Side-chain swaps in a nanobody against a HicB family protein

The starting design is a 116-residue nanobody (VHH), modelled with its CDR2 and CDR3 loops against a helix and the adjoining loop of a bacterial HicB family protein. All structures and binding effects here are predicted by computer, and none was measured.

Target sequence: MLVKAEAYYDGKFWCARGIGADFFTQGRTLDELLRNAKEAAGLHFAGSRPRGKALTLLLLSETEVPRGKTAAG

Starting nanobody: QLQLVESGGGLVQAGGSMRLSCAASGSISDYAMGWHRQAPGKQRELVAAIGSVSTYYDDSVKGRFTISRDNTKNTVYLQMNSLKVEDTAVYYCARLDINYRGRPYWGQGTQVTVSS

Backbone model:
């Protein structure tokens, strides 16, 4: 069972929001975020997931690759 | 062996409030916990769940029910507000296996009856 979430940094925390599922979580580090997102997804589908079916979490993150400084001094 | 004992059920009028408690015989701090319900003629359904940092609510109870836990007392709570006749069911506390590897541990249940 594939579960998708958008991951992003909001300036204080790493955050994850479900795509197609209404859950949200956060962590101070990416490792903490991953643990919390696994829990949030697991709780969200605990009642509907068939017994014995693995839950796979796909985290998607967009990160800008920095470019050089601007010409304005 | 873990035992879960539910309490706090009973008869309440529609629109009313009720708080369920679930006392565990051992530590629950490392486990996700849940409340399920089973109405007459229906399958048992997950109502709310709580982990270390996350909660889940079924759409039918969002905004009305609140799950909470006190790990120092090995206790899980379900605060139920704005109760409706369709909330009538036996409510079960469970220690969940959100990794799908084993069956949940169940309590014996507590009856909640909402009258109009």
């Amino acid at each position: 069972m594939l579960v998708k979430a958008e991951a992003y940094y909001d300036g204080k925390f790493w955050c994850a929001r479900g795509i197609g599922a209404d859950f949200f979580t956060q962590g101070r580090t990416l490792d903490e975020l991953l643990r919390n997102a696994k829990e949030a997804a697991g709780l969200h589908f605990a009642g509907s997931r068939p017994r014995g079916k693995a839950l796979t979490l796909l985290l998607l993150s967009e990160t800008e690759v920095p470019r050089g400084k601007t010409a304005a001094g | 062996q873990l035992q879960l004992v539910e309490s706090g059920g009973g008869l309440v009028q529609a629109g009313g409030s009720m708080r369920l408690s679930c006392a565990a015989s051992g530590s629950i701090s490392d486990y996700a916990m849940g409340w399920h319900r089973q109405a007459p003629g229906k399958q048992r359904e997950l109502v709310a769940a709580i982990g270390s940092v996350s909660t889940y609510y079924d759409d039918s109870v969002k905004g009305r029910f609140t799950i909470s836990r006190d790990n120092t007392k090995n206790t899980v709570y379900l605060q139920m507000n704005s109760l409706k006749v369709e909330d009538t069911a036996v409510y079960y506390c469970a220690r969940l296996d959100i990794n799908y590897r084993g069956r949940p541990y169940w309590g014996q249940g507590t009856q909640v009856t909402v009258s109009s």

Numbering runs sequentially along each chain, without an antibody scheme, and residues belong to the nanobody unless marked as the target's. In CDR2, Ser52, Val53 and Ser54 hydrogen-bond through their backbones to target Glu39, while Ala49 and Tyr56 rest against target Leu43. In CDR3, Ile98 lies along the same helix and Tyr100 meets target Arg49. From the framework, Leu46 touches target Ala46 and Gly47, and Lys62 forms a salt bridge with target Asp22. Each mutant is made from, and compared with, the best design so far, called the parent sequence.

1. Does Ser52Trp tend to improve or spoil binding? It is predicted to spoil it, so the parent sequence stays. Ser52 holds target Glu39 with both its backbone and its hydroxyl, whereas the mutant cannot be placed reliably on the target. The large indole ring may simply not fit in this part of CDR2.

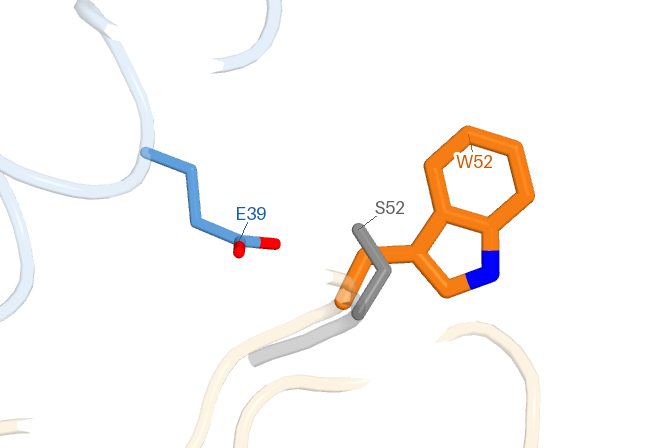
Ser52Trp beside target Glu39, overlaid on the parent's pose, with the old side chain gray, the new one orange and target residues blue. In every panel, a dashed line is a polar contact in that particular model; the text counts only contacts that most of the models share.

2. Does Ser54Asp + Tyr56Ile make the association less stable? Yes, far less stable in the prediction, and neither swap is kept. Ser54 sits against target Ala40 and bonds to target Glu39, and Tyr56 covers target Leu43 and His44. The mutant has no dependable binding arrangement. Repulsion between neighboring carboxylates and loss of the aromatic ring are both plausible causes.

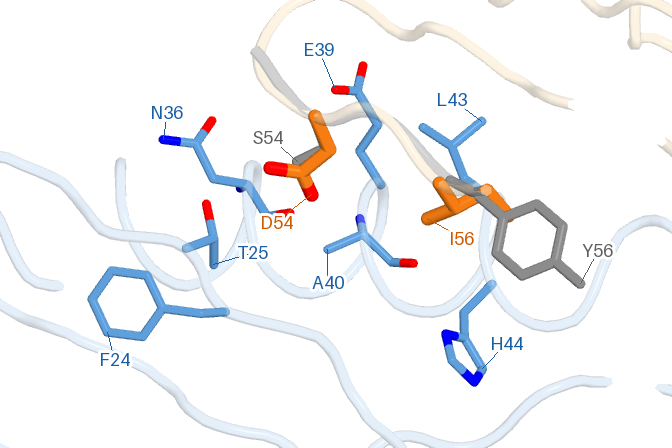
Ser54Asp + Tyr56Ile overlaid on the parent's pose, with target Glu39, Ala40, Leu43 and His44.

3. Is Ser52Asn + Arg103Glu harmful or helpful to the complex? Helpful, as modelled, and this mutant becomes the parent sequence. Asn52 keeps the backbone bond to target Glu39 but lacks serine's side-chain bond. Arg103 had no consistent partner, while Glu103 lies against target Arg51 and forms a salt bridge with it. Tyr100 also gains a backbone-to-backbone bond with target Gly52. Since the swaps come together, neither can claim the gain alone.

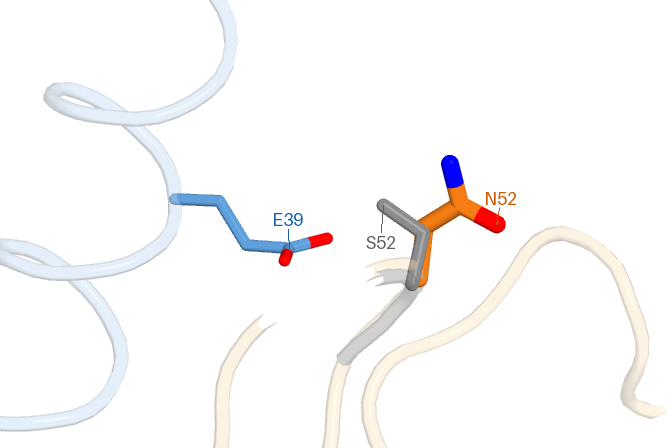
Ser52Asn next to target Glu39.

4. Could Gly51Lys + Asn99Val weaken the interaction? Yes, it is expected to weaken it greatly, and the pair is dropped. Gly51 only grazes target Glu39 and Leu43, as Asn99 does target Arg49, yet the mutant finds no convincing position. Lysine may need room that glycine did not, or the branched valine may reshape CDR3.

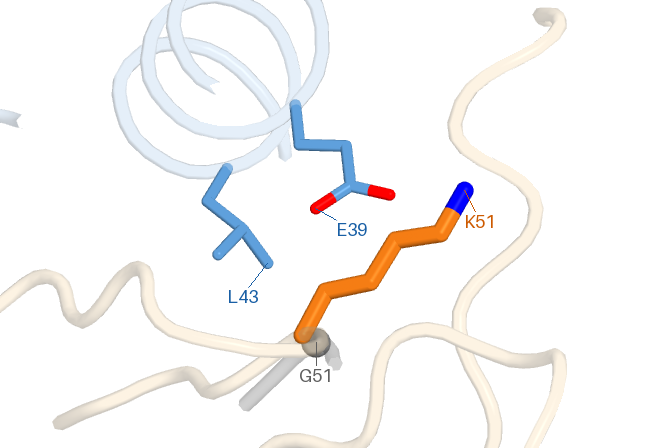
Gly51Lys with target Glu39 and Leu43.

5. Is Glu103Lys bad news for binding? The predicted news is neither good nor bad, and Glu103 stays. Lysine still lies against target Arg51, though the salt bridge is gone. That a charge reversal matters so little suggests the bridge contributes little, as is common for ion pairs exposed to water.

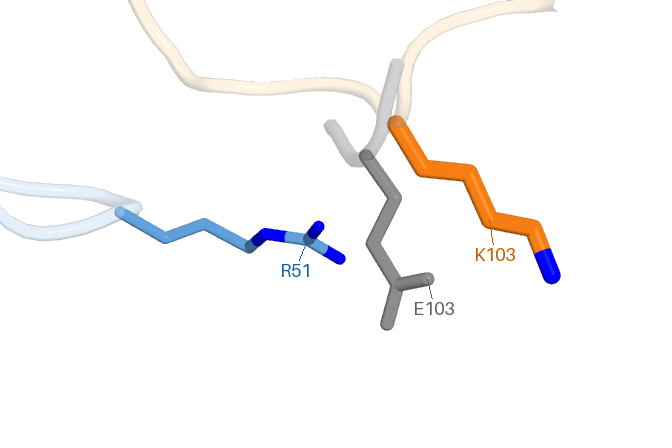
Glu103Lys beside target Arg51.

6. What is the effect of Tyr56Gln + Leu96Tyr on affinity? Computed affinity decreases, so the parent sequence stands. Gln56 still meets target Leu43 and His44, and Tyr96 in CDR3 settles on target Ala46, which leucine only brushed. Tyr100 picks up target Gly42 as Ile98 loses it, Ser54 leaves target Ala40, and the bridge from Lys62 to target Asp22 breaks. Together the swaps seem to shift the fit across the interface.

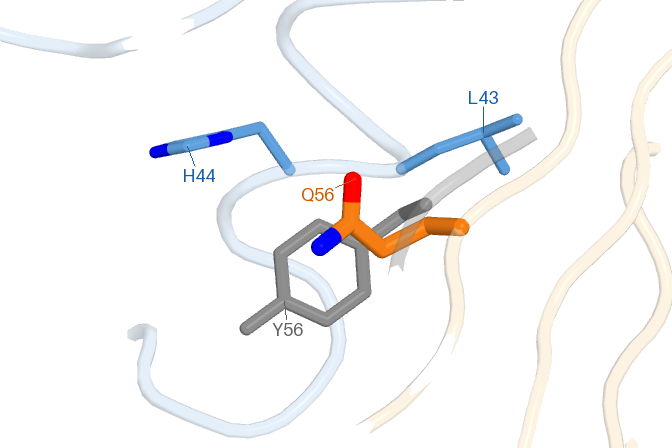
Tyr56Gln with target Leu43 and His44.

7. Does Ser54Lys tend to improve or spoil binding? It spoils predicted binding badly and is discarded. Here Ser54 nestles against target Glu39 and Ala40, bonding to the glutamate through both backbone and hydroxyl. With lysine, no trustworthy placement emerges. A positive charge near a glutamate looks attractive, but the site probably has little room for a long side chain.

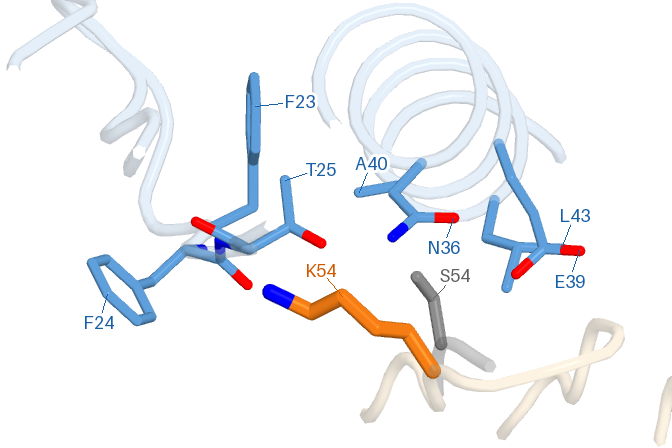
Ser54Lys overlaid on the parent's pose, with target Phe24, Thr25, Glu39 and Ala40.

8. Does Asn52Ser + Val53Arg make the association less stable? Yes, the modelled association is less stable, and the parent sequence is unchanged. Ser52 regains its side-chain bond to target Glu39. Arg53 preserves valine's contact with target Asn36 and its backbone bond to target Glu39, and adds a salt bridge to target Glu32. These contacts do not explain the decline.

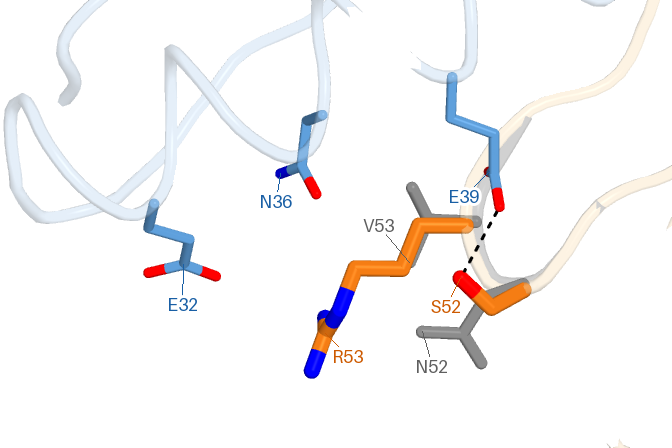
Asn52Ser + Val53Arg with target Glu32, Asn36 and Glu39.

9. Is Ile50Tyr harmful or helpful to the complex? Harmful, by prediction, so Ile50 remains. Either residue at this CDR2 position only skims target Leu43, but the mutant loses the backbone bond between Tyr100 and target Gly52. The effect may be indirect, passed on through the way the nanobody supports its loops.

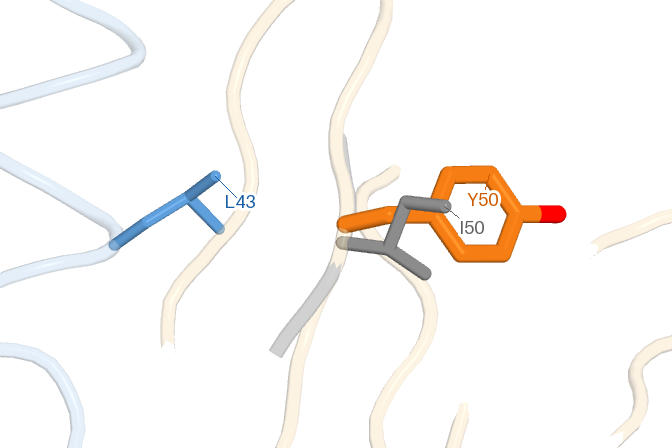
Ile50Tyr near target Leu43.

10. Could Asn99Tyr weaken the interaction? Unlikely; it is predicted to strengthen it, and Tyr99 joins the parent sequence. Asparagine hardly reached target Arg49, whereas tyrosine lies against Lys38 and Glu39 on the target helix. Meanwhile Ser54 loses its side-chain bond to target Glu39, and Tyr100 comes off target Arg49. A better seating of CDR3 may outweigh these losses, though that need not depend on the ring itself.

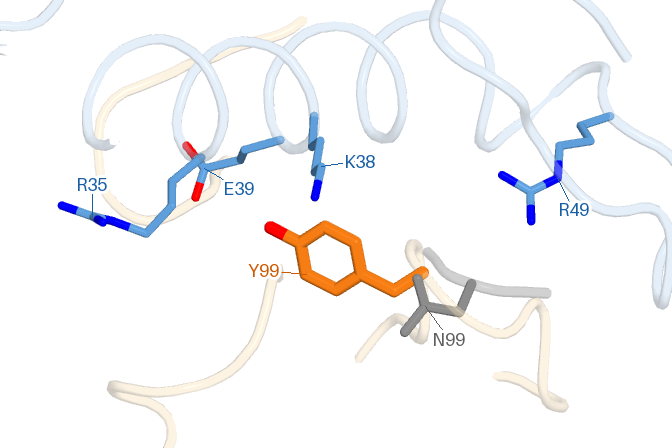
Asn99Tyr with target Arg35, Lys38, Glu39 and Arg49.

11. Is Ser54Lys bad news for binding with Tyr99 in place? Yes, very bad news in the prediction, and Ser54 is retained. Lys54 keeps the backbone bond to target Glu39 and hydrogen-bonds to the backbone of target Phe24. However, serine's contact with target Ala40 disappears, along with the bridge from Lys62 to target Asp22. Making room for lysine appears to cost more than its new bond repays.

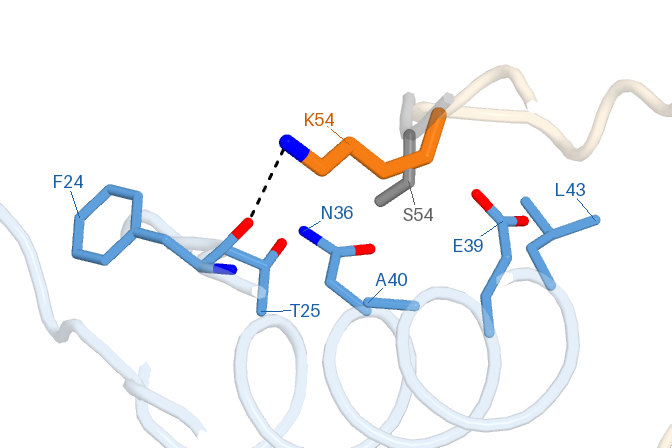
Ser54Lys with target Phe24, Thr25, Glu39 and Ala40.

12. How does Ile98Ala affect affinity? Predicted affinity falls, and the swap is left behind. Ile98 spans target Glu39, Gly42 and Leu43, and its backbone bonds to target Arg49; alanine makes no lasting contact. Tyr100 moves onto target Gly42 and Ser54 regains its side-chain bond to target Glu39, but Tyr99 loses target Lys38. A glycine leaves a hollow on a helix face, and isoleucine probably fills this one as a methyl group cannot.

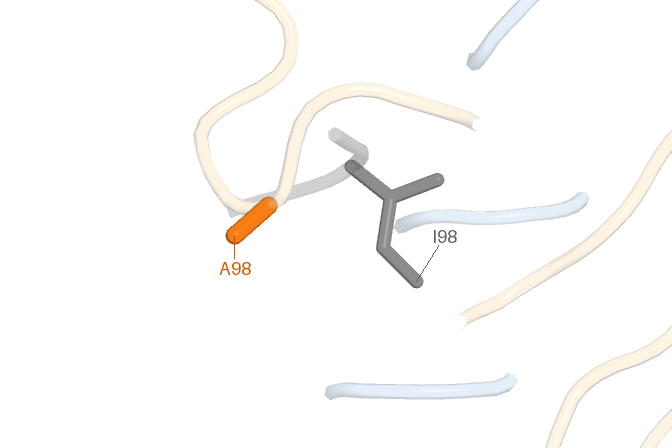
Ile98Ala, with the parent overlaid on the mutant's pose and no target residue near enough to draw.

13. Does Arg101Gly tend to improve or spoil binding? It is computed to improve it, and Gly101 is carried forward. Arg101 leaned on target Arg49 and hydrogen-bonded to the backbone of target Ala46 and Arg49. Glycine trades these contacts for a backbone-to-backbone bond with target Gly52. Its flexibility may let CDR3 follow the target loop, and shedding a positive charge may ease the approach to target Arg49, Arg51 and Lys53.

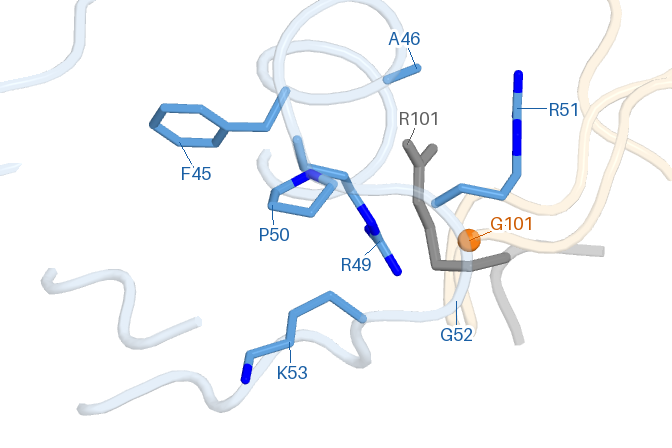
Arg101Gly with target Ala46, Arg49, Arg51, Gly52 and Lys53.

14. Does Tyr99Glu make the association less stable? No, modelled stability is about the same, and the parent sequence keeps Tyr99. Tyrosine here rests on target Lys38 and Glu39, with backbone bonds to target Arg49 and Leu55. Glutamate retains only the bond to target Arg49. The ring thus seems replaceable, perhaps because a negative charge suits the basic target residues nearby.

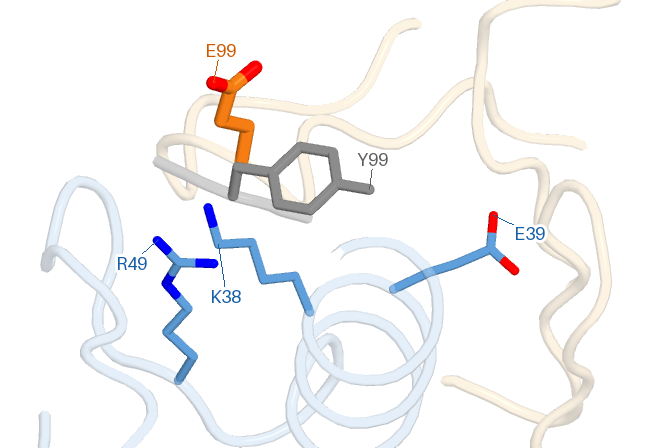
Tyr99Glu with target Lys38, Glu39 and Arg49.

15. Is Ala49Lys + Tyr56Leu harmful or helpful to the complex? Very harmful, as predicted, and both swaps are set aside. Lys49 still touches target Leu43 and adds bonds to the backbone of target Leu43, His44 and Ala46. Leu56 keeps target His44 but loses target Leu43. Ser54, Leu96 and Tyr100 gain contacts, yet Leu46 parts from target Ala46 and Gly47, and Tyr99 from target Lys38. New polar bonds apparently cannot replace the lost packing, though either swap could be responsible.

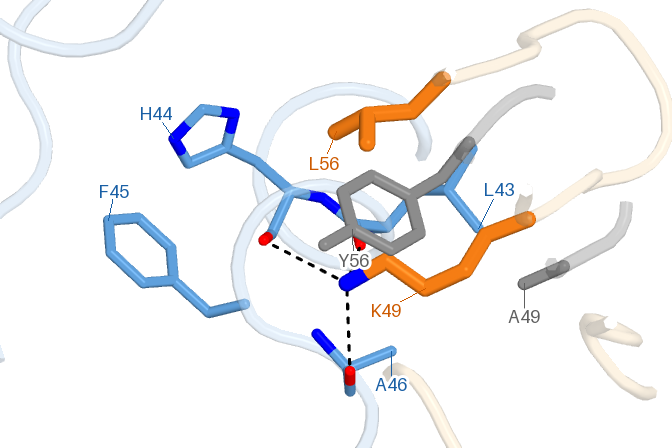
Ala49Lys + Tyr56Leu with target Leu43, His44, Phe45 and Ala46.

16. Could Ile50Leu weaken the interaction? Yes, it is expected to weaken it, and Ile50 stays. Both isomers make only glancing contact with target Leu43, and the one other change is added packing of Ser54 against target Glu39. The contacts offer no explanation, although isoleucine's branching may help shape the base of CDR2.

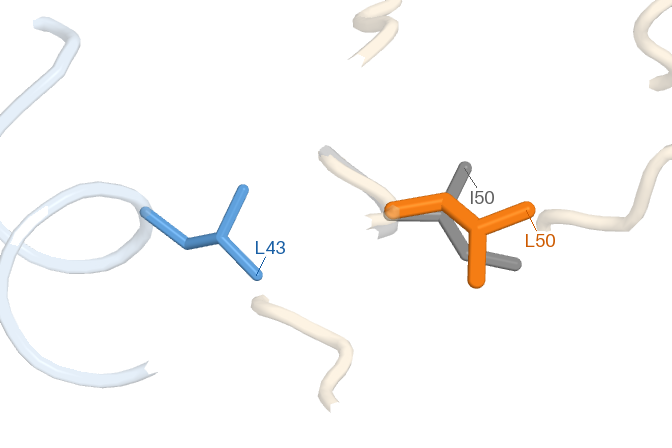
Ile50Leu near target Leu43.

The best design overall is mutant 13, carrying Ser52Asn + Asn99Tyr + Arg101Gly + Arg103Glu. Its predicted binding is far better than that of the start, and its interface is modelled with moderate confidence.

Final nanobody: QLQLVESGGGLVQAGGSMRLSCAASGSISDYAMGWHRQAPGKQRELVAAIGNVSTYYDDSVKGRFTISRDNTKNTVYLQMNSLKVEDTAVYYCARLDIYYGGEPYWGQGTQVTVSS

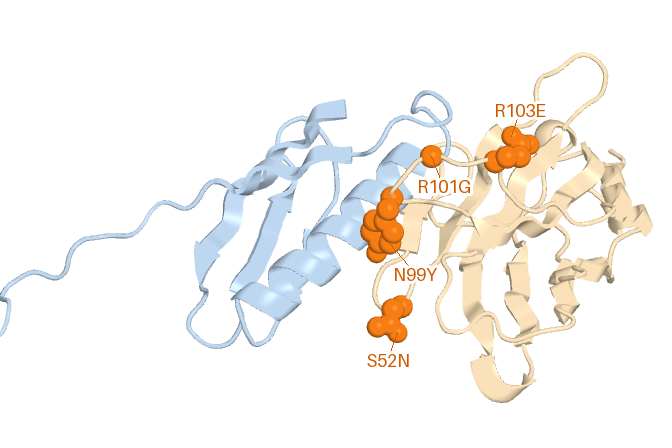
The whole final complex, with the target pale blue, the nanobody pale orange and the side chains that differ from the start as orange spheres.

What does this target want from a binder? The predictions favor a CDR2 whose backbone at positions 52 to 54 cradles target Glu39, with a modest polar side chain such as asparagine at 52 and a small serine at 54. Around target Leu43 they favor nonpolar packing from Ala49, Tyr56 and Ile98, of which only Ile98 is tested alone. Position 50 does best with isoleucine despite scarcely meeting the target, and Leu46 and Lys62 supply the framework contacts.

In CDR3 the predictions favor tyrosine or glutamate at 99 and glycine at 101, beside the target's basic loop, while 103 accepts glutamate or lysine. They disfavor tryptophan at 52, lysine at 54, alanine at 98, and tyrosine or leucine at 50. Lysine at 49 or 51 is also suspect, although each appears only in a paired swap. Overall, a close fit to the target helix seems to count for more than added hydrogen bonds or salt bridges.